Interviewer: The target is the mitochondrial Rieske subunit of cytochrome b-c1, with this sequence: MTFMWTGKPLFVRHRTEKEITAEQNIALSELRDPQHDKDRVTNPTWVIIIGVCTHLGCVPIANAGDYGGYYCPCHGSHYDASGRMRKGPAPLNLEVPYYEFPDEDTVIVG

The starting nanobody is: EVQLVESGGGVVQPGGSLRLSCVASRIPFSRISFAWYRQTPGNQRDWLATIYSTGSTDYADSVKGRFTVSRDNAKNTVYLQMNSLRPEDTALYYCRDSFRSYWGQGTLVTVSS

This is the structural model for those sequences.
Amino acid sequence: MTFMWTGKPLFVRHRTEKEITAEQNIALSELRDPQHDKDRVTNPTWVIIIGVCTHLGCVPIANAGDYGGYYCPCHGSHYDASGRMRKGPAPLNLEVPYYEFPDEDTVIVG
Amino acid sequence: EVQLVESGGGVVQPGGSLRLSCVASRIPFSRISFAWYRQTPGNQRDWLATIYSTGSTDYADSVKGRFTVSRDNAKNTVYLQMNSLRPEDTALYYCRDSFRSYWGQGTLVTVSS
């Protein structure tokens, strides 16, 4: 799902157990910006990220690229299903905004 | 801007305990998750534990049962209680704001007989 938040795309992704397990099993040594998946989410089922490529700020395409996550078409950056940088010129993972779940059906971002 | 300061490292014998502290400033502390990582020479940083804004915790298998992460929102401080320390736990320990890329300078823990 894609929303607009503070003039930027906000990606909200529901993950299957298979996707969660795959992302949690990625070794930090494989990551340019080494951050564990559990350290990017408060509930593994939900990924909340800013849809602004960390290279030059293009909007990545959801459900695209070689790592089951996001693909930035401007210069070929690939992000995984945790929004972590896997391939291409971008230097950092997609940003996770500050957010909280006050209940199971509500998220407050910012 | 955001500043994270680790402390509490030192030299301890195997089987001993240490409590690390991470004091955060200029950050909405009570709404933020924090994590502990460690790094040995020549290796990448390893994730150890995360404490969520709710107080819930998650641990790497290598430290589960021996390390406990906690937080004190009144003091803007995250703690790592390390028990049953082993020589393999020798490392530079870092805290991190889980949602942004802010790292502390680290605090050194040495476990030697």

Designer: Every structure and outcome here is computed, and none comes from a binding measurement.

Interviewer: Numbering sequentially along each chain, what does Ser33→Ile + Arg100→Gly do to the nanobody?

Designer: Predicted affinity is lower. Binder Ser33 in CDR1 only grazes target Thr42, while Arg100 in CDR3 rests against target Tyr98. Glycine gives up that side chain, but the variant has no reliable pose to show which swap matters. The start remains the running best.

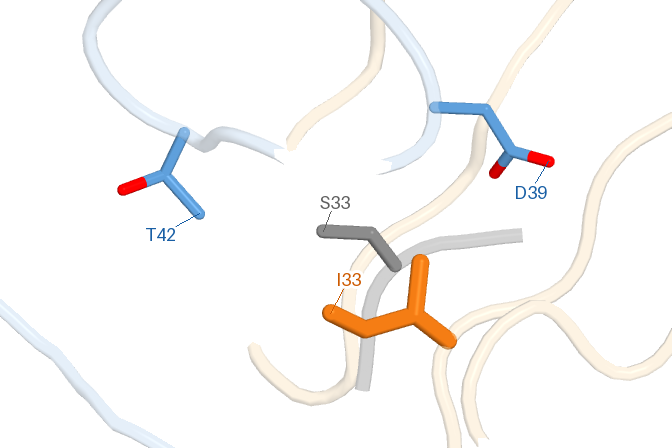
Ser33→Ile near target Asp39 and Thr42, with the old side chain gray, the new one orange and target residues blue. Throughout, dashed lines are the polar contacts of just the one model drawn; some don't hold up in repeat predictions, and the text doesn't count them.

Interviewer: How about Arg31→Gln + Thr50→Tyr + Ser98→Thr?

Designer: Predicted affinity is far lower, with no dependable pose. In the start, binder Arg31 hydrogen-bonds to the backbone of target Gly110, and binder Ser98 to target Gln35 and Asp39. Binder Thr50 in CDR2 brushes target Lys38 and Asp39. Shorter reach at 31 or extra bulk near that aspartate could be responsible.

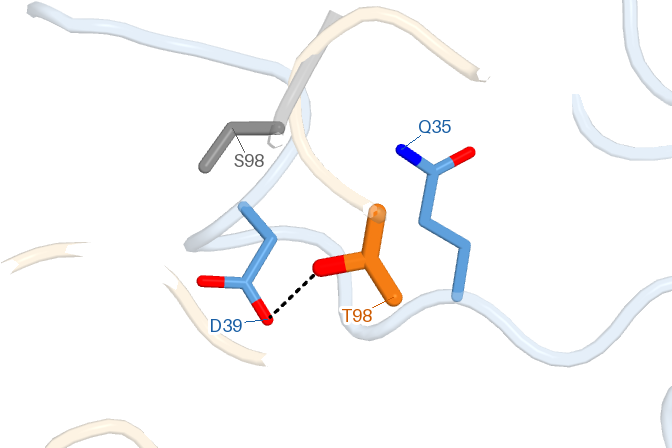
Ser98→Thr with target Gln35 and Asp39.

Interviewer: And Ile27→Val + Thr50→Ser + Tyr52→Asn?

Designer: This design has higher predicted affinity and becomes the running best. Binder Val27 now settles against target Tyr98, and Ser50 hydrogen-bonds to target Asp39. Binder Asn52 gives up the tyrosine's contacts with target Lys38 and Thr42. The pose also shifts, and binder Arg31 trades its bond to target Gly110 for one to the Tyr99 backbone and a salt bridge with Glu100. Smaller side chains may allow a better seating, though no single swap can take the credit.

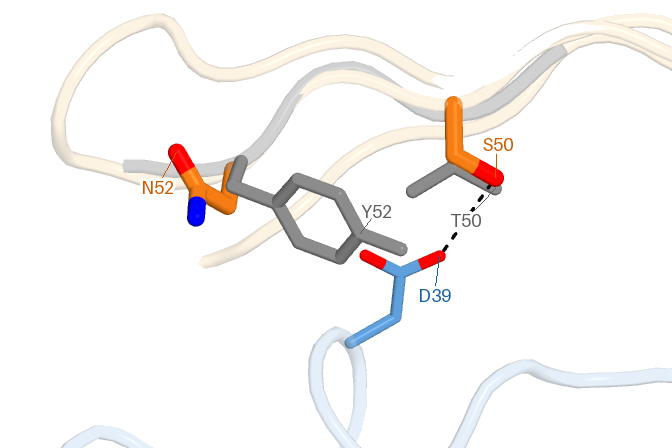
Tyr52→Asn and Thr50→Ser by target Asp39, with the old binder laid onto the new pose.

Interviewer: What happens with Asp58→Val + Arg96→Pro?

Designer: Predicted affinity is much lower. In the running best, binder Asp58 in CDR2 forms a salt bridge with target Lys38 and a hydrogen bond with His36. Binder Arg96 in CDR3 pairs with target Asp33 and lies against Gln35. Both charges disappear and proline constrains the backbone, which may be why no convincing pose emerges.

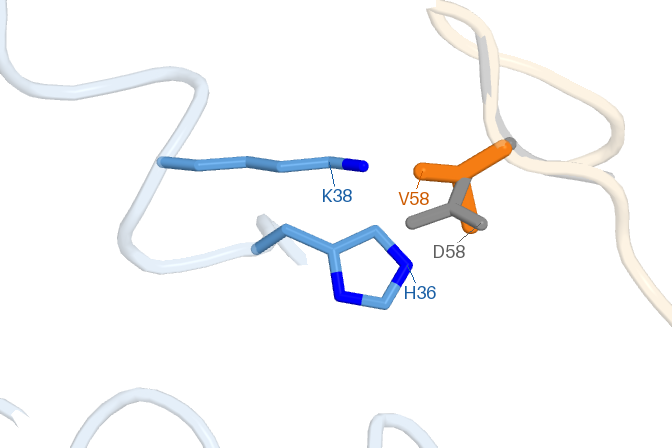
Asp58→Val by target His36 and Lys38, with the variant laid onto the earlier pose.

Interviewer: What about Arg96→Trp + Tyr102→Asp?

Designer: Again predicted affinity is far lower, and the placement is uncertain. Tryptophan offers plenty of surface but cannot replace the arginine's salt bridge to target Asp33. Binder Tyr102 only skims target Tyr98, so I suspect position 96 more, although the new charge at 102 could contribute.

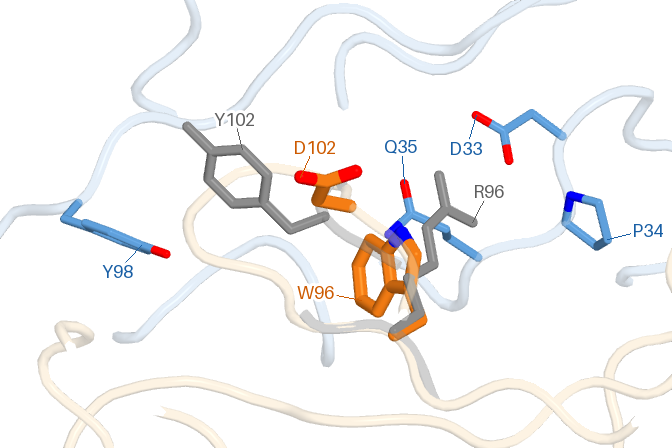
Arg96→Trp and Tyr102→Asp near target Asp33, Gln35 and Tyr98, with the variant laid onto the earlier pose.

Interviewer: How does Ser50→Tyr + Asp97→Met fare?

Designer: It gives much lower predicted affinity and no trustworthy pose. Binder Ser50 hydrogen-bonds to target Asp39, where a tyrosine ring may not fit. Binder Asp97 in CDR3 both touches and hydrogen-bonds to target Tyr98, and methionine is a poor substitute for that polar group.

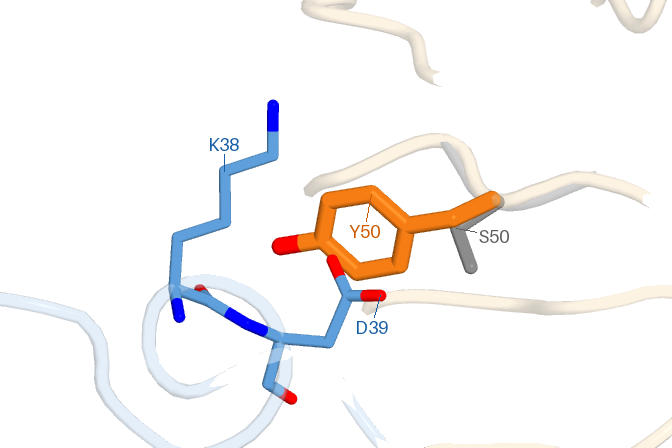
Ser50→Tyr by target Lys38 and Asp39, with the variant laid onto the earlier pose.

Interviewer: And Ile32→Val + Phe99→Leu?

Designer: Predicted affinity is far lower. Binder Val32 still meets target Tyr98, as isoleucine did. Binder Phe99 in CDR3 spans target Arg40, Val41, Thr42, Val96, Tyr98 and Tyr99. Leucine keeps the backbone hydrogen bond to target Val96 but loses touch with Val41, Thr42 and Tyr99. I infer that this site wants a broad ring, and that being hydrophobic is not enough.

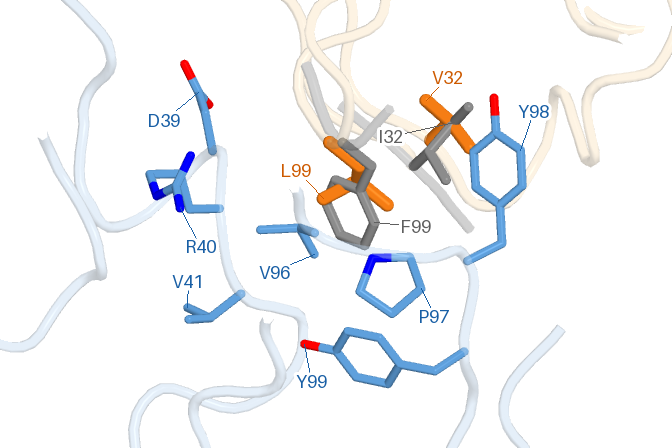
Phe99→Leu and Ile32→Val among target residues including Arg40, Val41, Val96 and Tyr98.

Interviewer: What comes of Asp58→Arg + Arg96→Ser + Asp97→Ser?

Designer: A far lower predicted affinity, without a settled pose. Arginine at binder position 58 would put a positive charge beside target Lys38, turning attraction into likely repulsion. The serines remove the salt bridge to target Asp33 and shorten the side chain bonding to target Tyr98. Any of these could be costly.

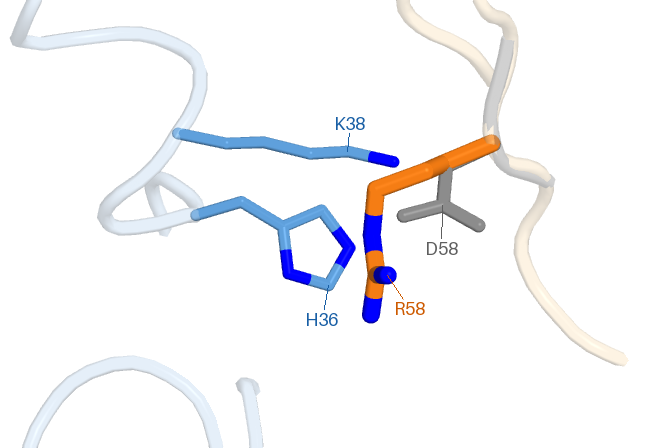
Asp58→Arg by target His36 and Lys38, with the variant laid onto the earlier pose.

Interviewer: Take Asn52→Ser + Asp97→Tyr + Phe99→Ser.

Designer: Predicted affinity ends up much lower, and the binder cannot be placed reliably. Its Asn52 has little contact to lose, just a brush with target Asp39. More plausibly, serine at 99 leaves the phenylalanine's site unfilled, or tyrosine at 97 disrupts the hydrogen bond to target Tyr98.

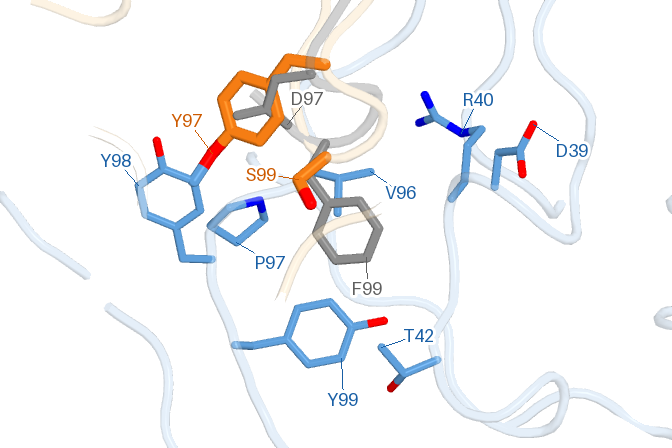
Phe99→Ser and Asp97→Tyr near target residues including Arg40, Thr42, Val96 and Tyr98.

Interviewer: What does Thr57→Gln + Arg100→Phe do?

Designer: It makes predicted affinity far lower. Binder Thr57 in CDR2 hardly reaches target Lys38. Binder Arg100 lies along target Glu95, Pro97 and Tyr98, with a salt bridge to the glutamate. A rigid ring may fit badly there, but with no credible pose the cause stays open.

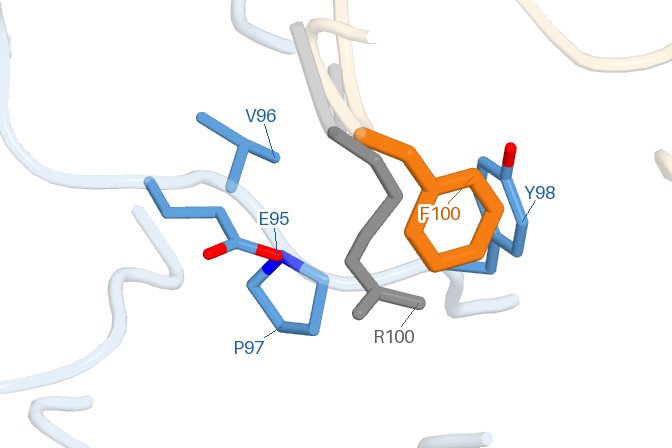
Arg100→Phe by target Glu95, Val96, Pro97 and Tyr98, with the variant laid onto the earlier pose.

Interviewer: How about Ser33→His + Ser50→Ile?

Designer: Predicted affinity is much lower. Binder His33 keeps contact with target Asp39 and adds hydrogen bonds to the backbone of target Lys38 and Val41. Binder Ile50, however, only touches that aspartate, where serine hydrogen-bonded to it, and binder Phe99 loses contact with target Arg40. Covering a carboxylate with a nonpolar group may cost more than the new bonds return.

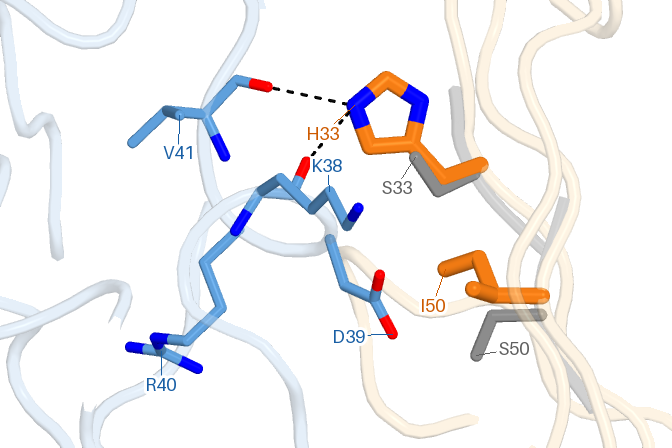
Ser33→His and Ser50→Ile with target Lys38, Asp39, Arg40 and Val41.

Interviewer: And Phe99→Ile + Arg100→Ile?

Designer: Here predicted affinity is far lower and the pose is doubtful. The binder loses both the ring reaching from target Arg40 to Tyr99 and the salt bridge to target Glu95. Adjacent isoleucines, which branch close to the backbone, might also distort CDR3.

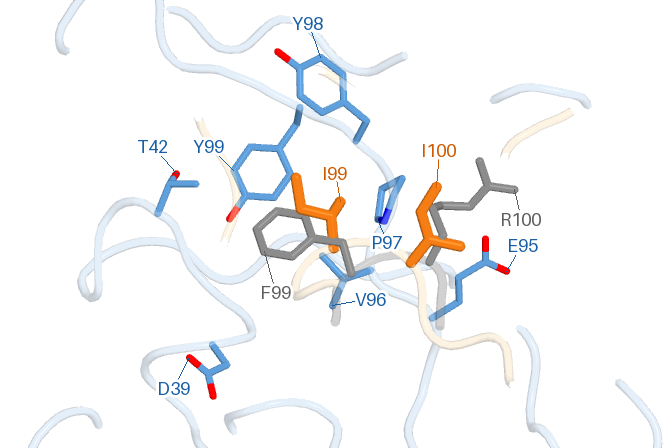
Phe99→Ile and Arg100→Ile near target residues including Thr42, Glu95, Val96 and Tyr98.

Interviewer: What about Ile32→Thr + Arg100→Gly?

Designer: Predicted affinity is higher, making this the running best. Binder Thr32 keeps the contact with target Tyr98. Binder Gly100 loses the salt bridge to target Glu95 and only grazes Val96 and Tyr98, so that bridge appears dispensable. Meanwhile, binder Arg31 regains its bond to target Gly110 and leans on Tyr98 and Tyr99. Glycine may let the loop relax, but its effect cannot be separated from the threonine's.

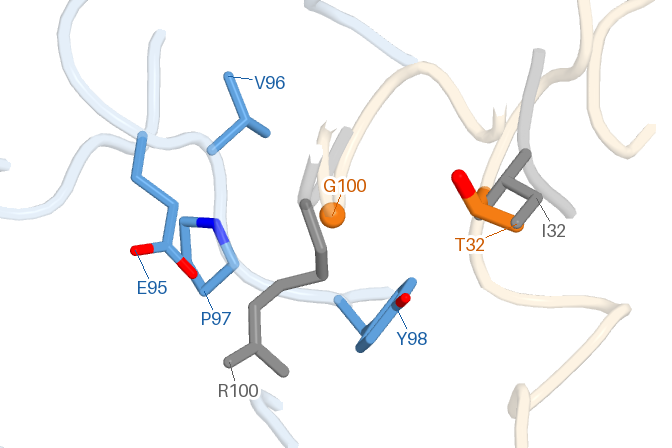
Arg100→Gly and Ile32→Thr with target Glu95, Val96, Pro97 and Tyr98.

Interviewer: How does Ser33→Ile + Ser53→Leu turn out?

Designer: With higher predicted affinity, so it takes over as the running best. Both serines made only glancing contact. Now binder Ile33 sits against target Asp39, and Leu53 in CDR2 against target Thr42, probably filling spare room. Binder Gly100 gains a backbone hydrogen bond to target Val96, though Arg31 slips off target Tyr98 and Tyr99. Ile33 and Gly100 together lowered predicted affinity in the starting nanobody, so their value seems to depend on the surrounding swaps.

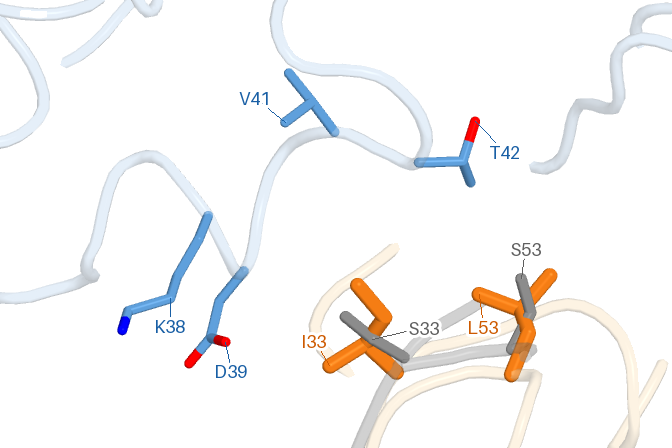
Ser33→Ile and Ser53→Leu with target Lys38, Asp39, Val41 and Thr42.

Interviewer: And Asn52→Tyr + Ser101→Asn?

Designer: Predicted affinity is essentially unchanged, and the running best stays. Neither old residue has a steady contact. Binder Tyr52 now lies against target Lys38 and hydrogen-bonds to Asp39, while binder Asn101 just reaches target Leu92. The contacts do not explain why these additions bring no gain.

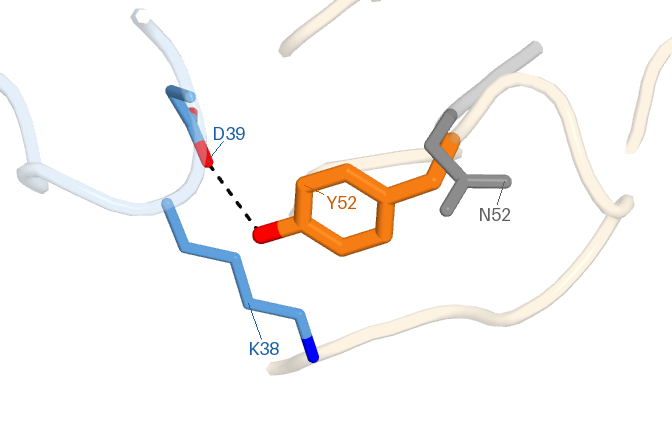
Asn52→Tyr with target Lys38 and Asp39.

Interviewer: What happens with Ser98→Asp + Phe99→Asn?

Designer: Predicted affinity is far lower, with no secure pose. Binder Ser98 bonds through its backbone to target Gln35 and sits against target Asp39, which would probably repel another aspartate. At binder position 99, small, polar asparagine is unlikely to cover the ring's broad patch around target Val96 and Tyr98.

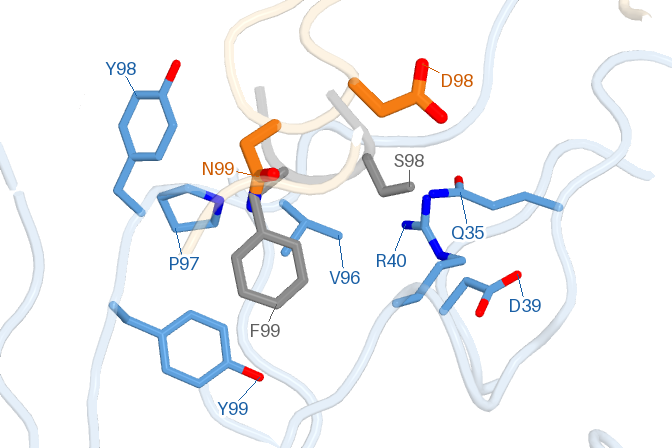
Phe99→Asn and Ser98→Asp near target residues including Gln35, Asp39, Val96 and Tyr98.

Interviewer: And Arg31→Asn + Arg96→Gln + Gly100→Asn?

Designer: Much lower predicted affinity, and the pose is unresolved. Neutral amides cannot preserve the salt bridges from binder Arg31 to target Glu100 and from binder Arg96 to target Asp33. Replacing binder Gly100 might also disturb its backbone bond to target Val96.

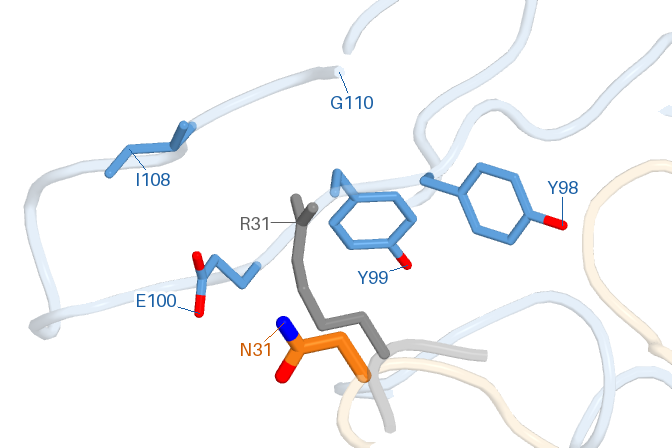
Arg31→Asn near target Tyr98, Tyr99, Glu100, Ile108 and Gly110.

Interviewer: Which design is best overall?

Designer: The one carrying Ile27→Val + Ile32→Thr + Ser33→Ile + Thr50→Ser + Tyr52→Asn + Ser53→Leu + Arg100→Gly. Its predicted affinity is far higher than the start's, and its interface is modelled with confidence.

Its sequence is: EVQLVESGGGVVQPGGSLRLSCVASRVPFSRTIFAWYRQTPGNQRDWLASINLTGSTDYADSVKGRFTVSRDNAKNTVYLQMNSLRPEDTALYYCRDSFGSYWGQGTLVTVSS

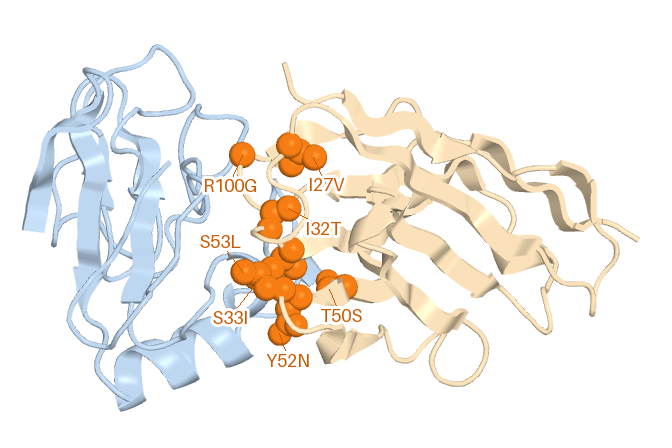
The whole final complex, with the target pale blue, the binder pale orange and side chains that differ from the start as orange spheres.

Interviewer: So what does this target want from a binder?

Designer: The predictions favor a broad aromatic ring at binder position 99, bridging the target's Arg40 to Thr42 and Val96 to Tyr99 stretches. Target Tyr98 is cradled by binder Val27, Pro28, Thr32 and Asp97, the last supplying a hydrogen bond. Around these, the predictions favor matched charges: binder Arg31 with target Glu100, binder Arg96 with target Asp33, and binder Asp58 with target Lys38.

Near target Asp39, small serines suit binder positions 50 and 98, with isoleucine at 33 and leucine at 53 adding contact with target Asp39 and Thr42. Glycine works at binder position 100 in this setting. The binder's framework also takes part, with Tyr37, Gln44 and Trp47 meeting the target between Leu28 and His36.

The predictions argue against shrinking binder Phe99, neutralizing or reversing those three charges, putting bulk at position 50, or placing an acid at 98. Since every swap came with others, these preferences are inferences from combinations.